# Recognition of a bacterial GST N-terminal domain by a helical minibinder

The starting design was an 89-residue helical minibinder, and its target was a bacterial GST N-terminal domain-containing protein.

Target sequence: MPYLEDHVLYYKKACPYCQKVMRFMEANKINLDLRDTLQPGNQNDLVHIGGKKQVPCLVIGSKPLYESDDIITYLTEKVR

Starting design: SLSVEERFEAFMREIRRIAERHPRIRRHARDYEEFLRELFREEVEEMRRSGSGSESAALELLGEIIESFADMLERHGLDGERFRRRLFQ

Modelled complex:
Amino acid sequence: MPYLEDHVLYYKKACPYCQKVMRFMEANKINLDLRDTLQPGNQNDLVHIGGKKQVPCLVIGSKPLYESDDIITYLTEKVR
Amino acid sequence: SLSVEERFEAFMREIRRIAERHPRIRRHARDYEEFLRELFREEVEEMRRSGSGSESAALELLGEIIESFADMLERHGLDGERFRRRLFQ
């Protein structure tokens, strides 16, 4: 499966909805940048881009997409 | 002092108590409880296999779990800081 350029998933390990997205990505061999928001630089970047610290958040270019179900729907369409 | 396992169970009891008082987050709390029990079990077992120092790593994981749930509470207008205080003593 191809690497999705300009896609970054902001996540936390101890978040069930982040794991839901990441398990979906693994099952469908979707590759993109993963950034752990426990690192302060990543959290600051997420707040700057999305306006809030909520995870999971898929950033597409400069556009944030929140909510695990919406992210999965988007990724499903992307890898058709 | 409480063991890591005892601290985890105290956290699970608090999640359940909060869910009982706040129906709008009940589904989220259930998702967290199911996920966190599995995550904690897996990480503690792996830490035990890898040797000494595993209790420190388990305590760090517990801190991450507490912060993650507190953030969810705050997204729903609930007092995450009160939750943190109860679990740090």

The binder sat against the target through its second and third helices. From helix 2, His28 and Asp31 hydrogen-bonded to target Tyr17, Tyr32 rested on target Pro16, and Phe35 covered target Ala14, Cys15, Pro16 and Gln19. From helix 3, Ile65 lay against target Ala14 while Ser68 hydrogen-bonded to that residue's backbone. All structures and outcomes were computed predictions, with nothing measured in a laboratory.

## 1. Phenylalanine 35 to tryptophan

The binder was changed by replacing phenylalanine 35 with tryptophan, and predicted binding was impaired. Phe35 had covered target Ala14, Cys15, Pro16 and Gln19, whereas the variant could not be placed reliably. The larger indole probably did not fit.

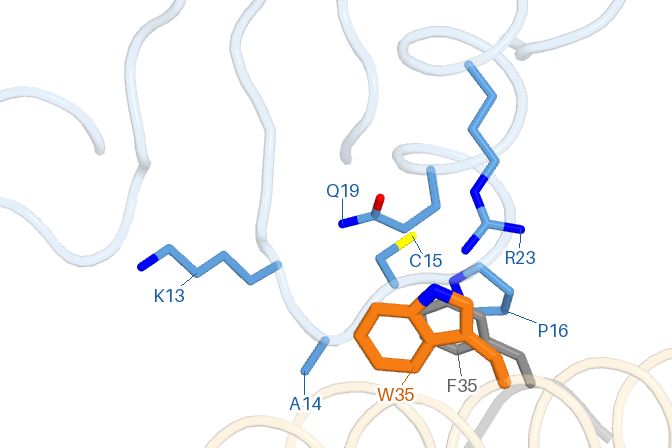
Phenylalanine 35 (gray) to tryptophan (orange), with target Lys13, Ala14, Cys15, Pro16, Gln19 and Arg23 in blue. Dashes in these pictures mark polar contacts in a single prediction; only those that persist from model to model count as bonds in the text.

## 2. Isoleucine 65 to serine

Here isoleucine 65 to serine was examined, and predicted binding was greatly enhanced. Ile65 had pressed against target Ala14, which serine only grazed. Three residues of binder helix 2 gained packing: Tyr32 against target Tyr17, Leu36 against target Ala14, and Leu39 against target Lys13. Removing bulk from helix 3 may have let its neighbor settle closer. This variant became the parent sequence.

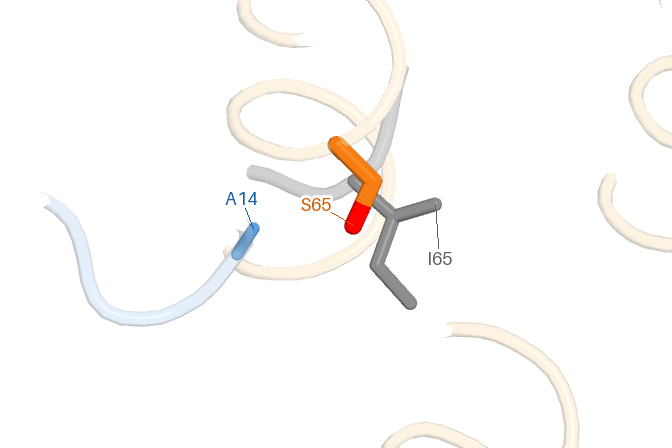
Isoleucine 65 to serine, beside target Ala14.

## 3. Tyrosine 32 to valine

With tyrosine 32 to valine, modelled binding came out far weaker than for the parent sequence. The ring had reached from helix 2 across target Pro16 and Tyr17, and no dependable arrangement emerged without it. Aromatic faces pair well with proline, a contact that the short valine presumably could not reproduce.

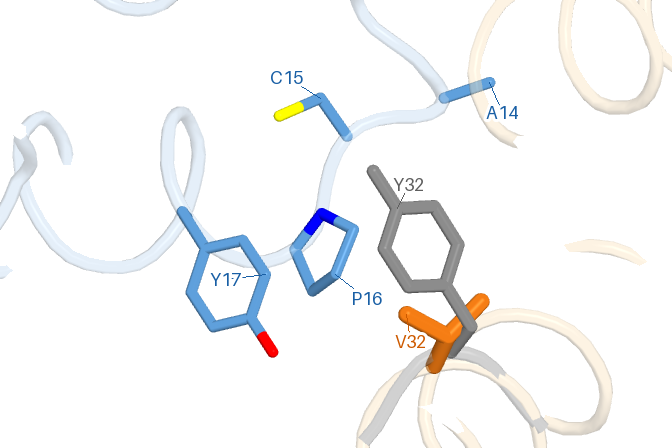
Tyrosine 32 to valine, overlaid on the parent's pose, with target Ala14, Cys15, Pro16 and Tyr17.

## 4. Leucine 61 to isoleucine

Helix 3 was altered by changing leucine 61 to isoleucine, and a decline in predicted binding followed. Both isomers only brushed target Lys13 and Ala14, but binder Glu64 lost a hydrogen bond to the target's Ala14 backbone. Branching nearer the main chain may have shifted the local packing.

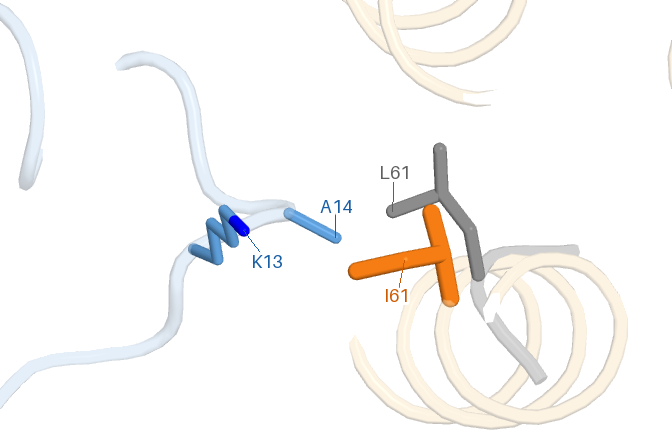
Leucine 61 to isoleucine, near target Lys13 and Ala14.

## 5. Phenylalanine 35 to histidine

This variant examined phenylalanine 35 to histidine, which enhanced computed binding. Histidine kept the packing against target Ala14, Cys15, Pro16 and Gln19 and added hydrogen bonds to the target's Lys13 backbone and Gln19. A compact polar ring apparently suited this partly polar surface.

Elsewhere, binder Tyr32 lost its packing against target Tyr17, while target Ala14 lost contact with binder Leu39 and its backbone hydrogen bond to binder Glu64. His35 joined Ser65 in the parent sequence.

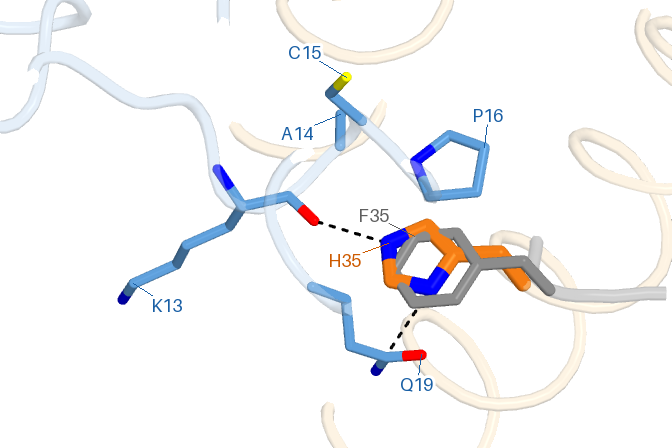
Phenylalanine 35 to histidine, with target Lys13, Ala14, Cys15, Pro16 and Gln19.

## 6. Histidine 28 to proline

With histidine 28 to proline, predicted binding was much weaker than for the parent sequence. His28 had hydrogen-bonded to target Tyr17, and the variant's position on the target was uncertain. Proline lacks a backbone amide hydrogen and may have distorted helix 2.

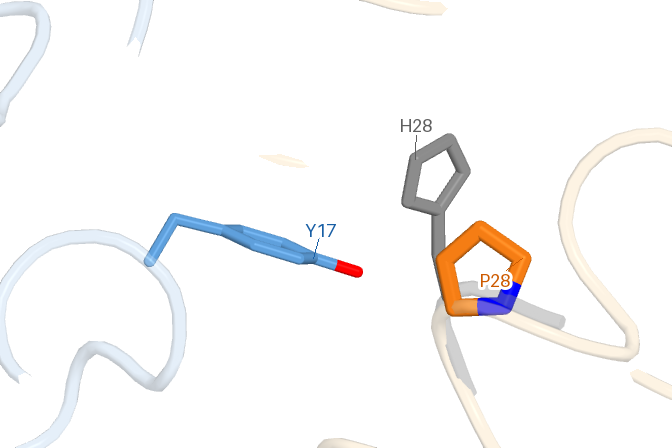
Histidine 28 to proline, overlaid on the parent's pose, beside target Tyr17.

## 7. Glutamate 60 to methionine

The binder was changed from glutamate 60 to methionine, with no net effect on predicted binding. Glu60, in helix 3, had leaned on target Leu38, while methionine found no lasting partner. Binder Ser68 also lost its hydrogen bond to the target's Ala14 backbone. The contacts did not explain why these losses were tolerated, and Glu60 was retained.

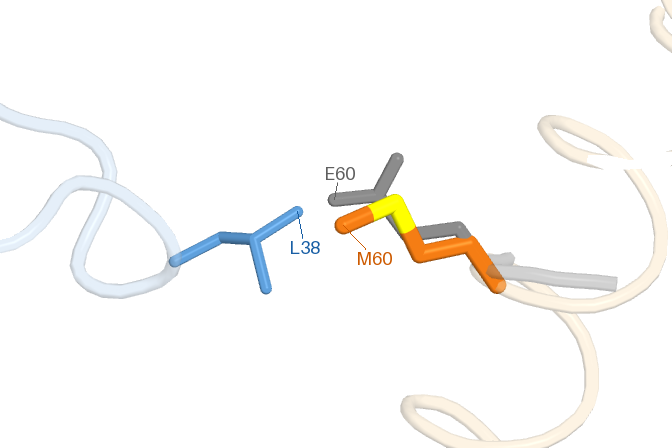
Glutamate 60 to methionine, near target Leu38.

## 8. Aspartate 31 to proline

Here aspartate 31 to proline was examined, and modelled binding was sharply diminished. Asp31 had touched target Pro16 and Tyr17 and hydrogen-bonded to the latter, but the variant adopted no convincing position. Proline removed the polar side chain and probably also strained helix 2.

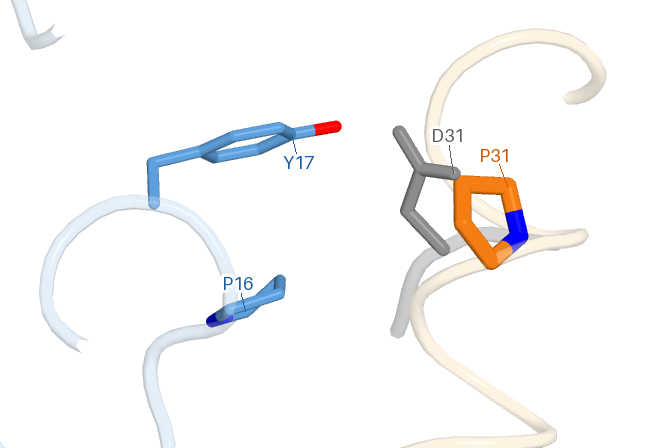
Aspartate 31 to proline, overlaid on the parent's pose, with target Pro16 and Tyr17.

## 9. Leucine 36 to phenylalanine

With leucine 36 to phenylalanine, predicted binding came out stronger than for the parent sequence. Both side chains reached from helix 2 to target Ala14, and binder Tyr32 now regained target Tyr17. Binder Glu64 gave up packing against target Ala14 but also escaped the like charge of target Asp36. Fuller packing and reduced repulsion may both have contributed. Phe36 was carried forward with His35 and Ser65.

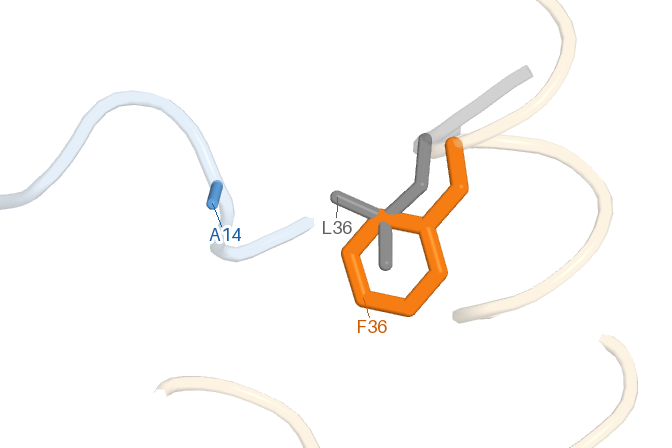
Leucine 36 to phenylalanine, beside target Ala14.

## 10. Aspartate 31 to tyrosine

The binder was altered from aspartate 31 to tyrosine, and computed binding was impaired. Tyrosine lay against target Pro16 and Tyr17 but lacked aspartate's hydrogen bond to the latter, and binder His35 lost contact with target Cys15. Aromatic packing seemed a poor substitute for the polar interaction.

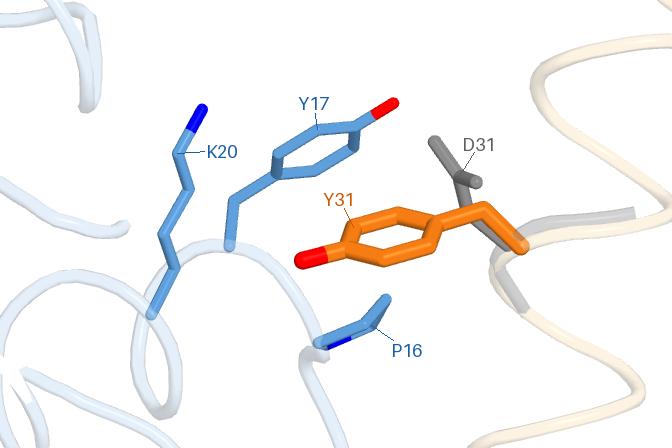
Aspartate 31 to tyrosine, with target Pro16, Tyr17 and Lys20.

## 11. Histidine 28 to tryptophan

When histidine 28 to tryptophan was examined, predicted binding was greatly diminished. The hydrogen bond to target Tyr17 gave way to packing against the same residue. The broad, rigid indole may have been hard to accommodate, although the contacts alone did not account for so large a loss.

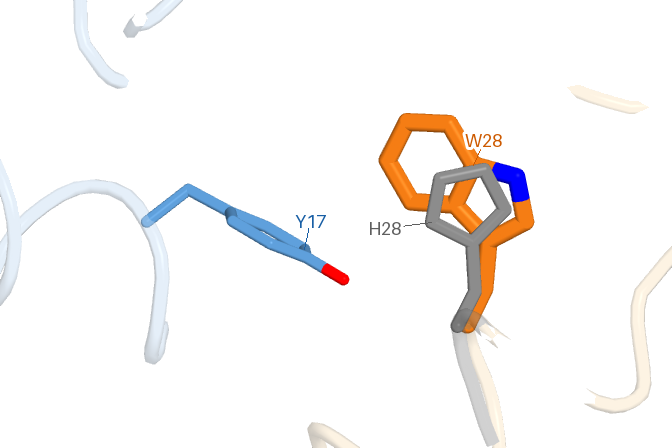
Histidine 28 to tryptophan, beside target Tyr17.

## 12. Serine 68 to aspartate

With serine 68 to aspartate, modelled binding fell far below that of the parent sequence. Aspartate formed a salt bridge with target Lys12 and touched target Ala14 and Cys15, but serine's hydrogen bond to the Ala14 backbone disappeared. A carboxylate cannot donate a hydrogen bond as a hydroxyl can, and partly burying its charge probably cost more than the salt bridge returned.

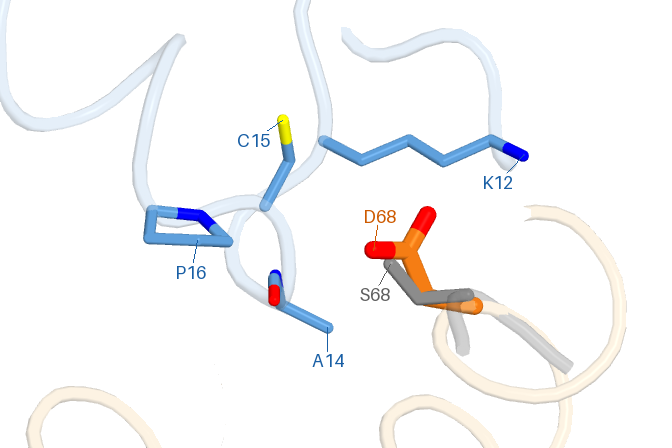
Serine 68 to aspartate, with target Lys12, Ala14, Cys15 and Pro16.

## 13. Histidine 35 to phenylalanine

The binder, now carrying Phe36, was changed from histidine 35 to phenylalanine, and a large impairment of predicted binding followed. The ring still covered target Ala14, Cys15, Pro16 and Gln19 but could not hydrogen-bond to the target's Lys13 backbone. Binder Leu39 replaced Phe36 against target Ala14, and binder Asp31 lost its packing against target Tyr17. The reversal supported the inference that histidine's polarity mattered.

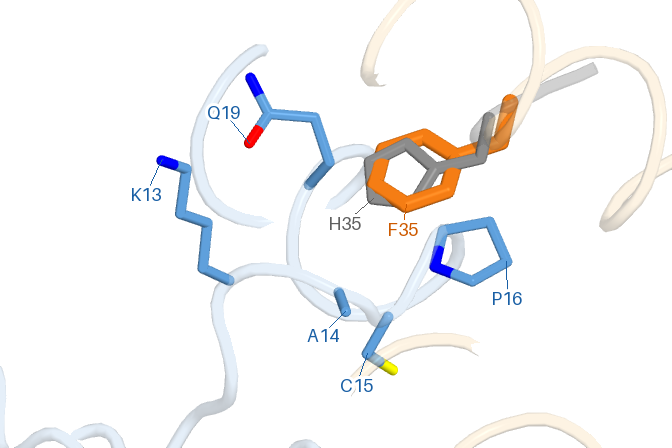
Histidine 35 to phenylalanine, with target Lys13, Ala14, Cys15, Pro16 and Gln19.

## 14. Histidine 28 to lysine

Here histidine 28 to lysine was examined, and computed binding was essentially unaffected. Like tryptophan, lysine rested on target Tyr17 without the hydrogen bond. That bond therefore appeared dispensable, with a flexible chain perhaps fitting where an indole fitted poorly. The parent sequence kept His28.

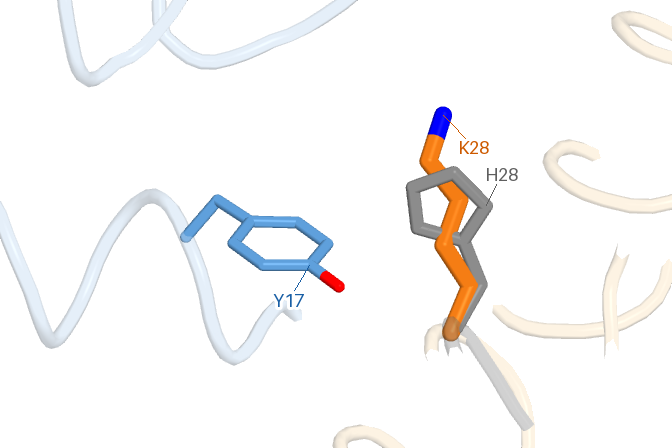
Histidine 28 to lysine, beside target Tyr17.

## 15. Leucine 39 to glutamine

With leucine 39 to glutamine, predicted binding came out far weaker than for the parent sequence. Leu39, in helix 2, had lain against target Lys13, and the variant yielded no trustworthy placement. Lysine has a long hydrocarbon stem, which leucine presumably matched better than a polar amide did.

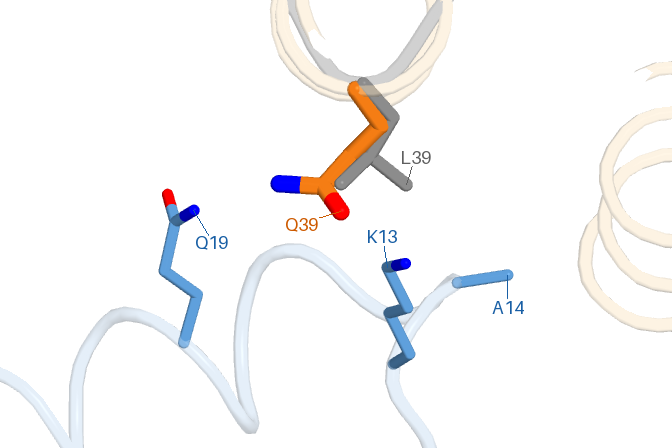
Leucine 39 to glutamine, overlaid on the parent's pose, with target Lys13, Ala14 and Gln19.

## 16. Phenylalanine 11 to methionine

Helix 1 was changed by replacing phenylalanine 11 with methionine, leaving modelled binding about the same. Neither residue made persistent contact with the target, which probably explained the tolerance, although binder Tyr32 lost its packing against target Tyr17. The replacement was not kept.

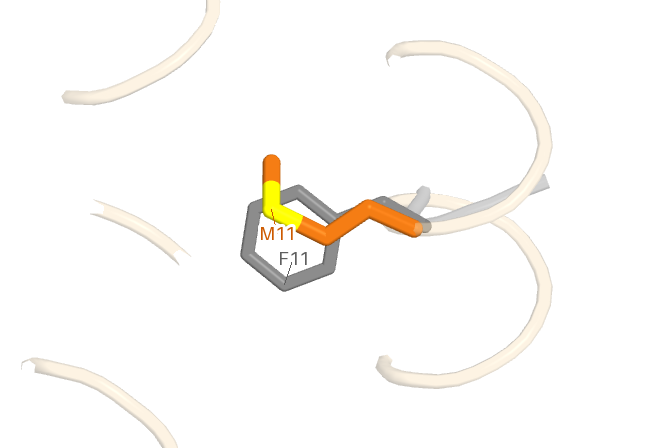
Phenylalanine 11 to methionine, with no target residue near enough to be drawn.

## 17. Phenylalanine 36 to serine

This variant examined phenylalanine 36 to serine, which diminished predicted binding. Phe36 had rested against target Ala14, whereas serine made no sustained contact. Together with phenylalanine's advantage over leucine, this suggested a preference for hydrophobic bulk.

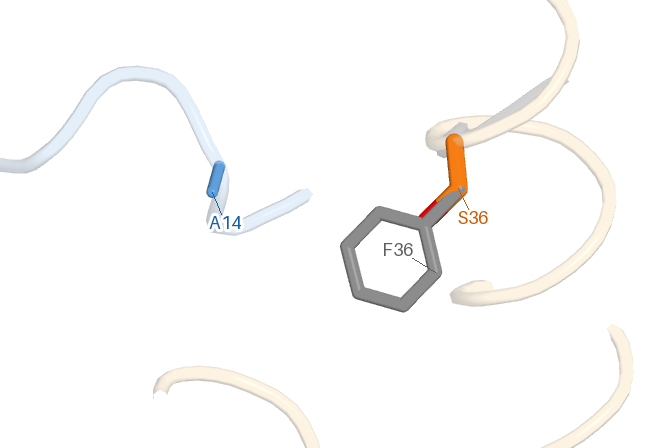
Phenylalanine 36 to serine, beside target Ala14.

## What the target asked of a binder

The best design was variant 9, which combined isoleucine 65 to serine, phenylalanine 35 to histidine and leucine 36 to phenylalanine. It was predicted to bind far better than the starting design, through a confidently modelled interface.

Final design: SLSVEERFEAFMREIRRIAERHPRIRRHARDYEEHFRELFREEVEEMRRSGSGSESAALELLGESIESFADMLERHGLDGERFRRRLFQ

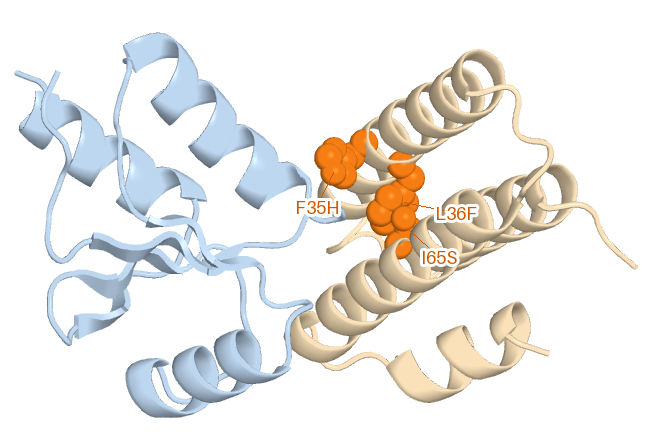
The final complex, with the target pale blue, the binder pale orange and side chains that differ from the start as orange spheres.

The predictions favored a binder fitted closely around the target's Lys13 to Gln19 segment. On binder helix 2, they preferred a compact, hydrogen-bonding ring at position 35, aromatic side chains at 32 and 36, a hydrophobic leucine at 39, and aspartate at 31 to hydrogen-bond with target Tyr17. Position 28 accepted histidine or lysine. On helix 3, they favored a small serine at 65, a neutral hydroxyl at 68 and leucine over isoleucine at 61. Salt bridges from binder Glu38 to target Arg23 and from binder Asp71 to target Lys12 flanked this core, although their value went untested.

The predictions disfavored proline at binder positions 28 and 31, tryptophan at 28 and 35, tyrosine at 31, small side chains at 32 and 36, a polar amide at 39, and a carboxylate at 68, even when it gained a salt bridge.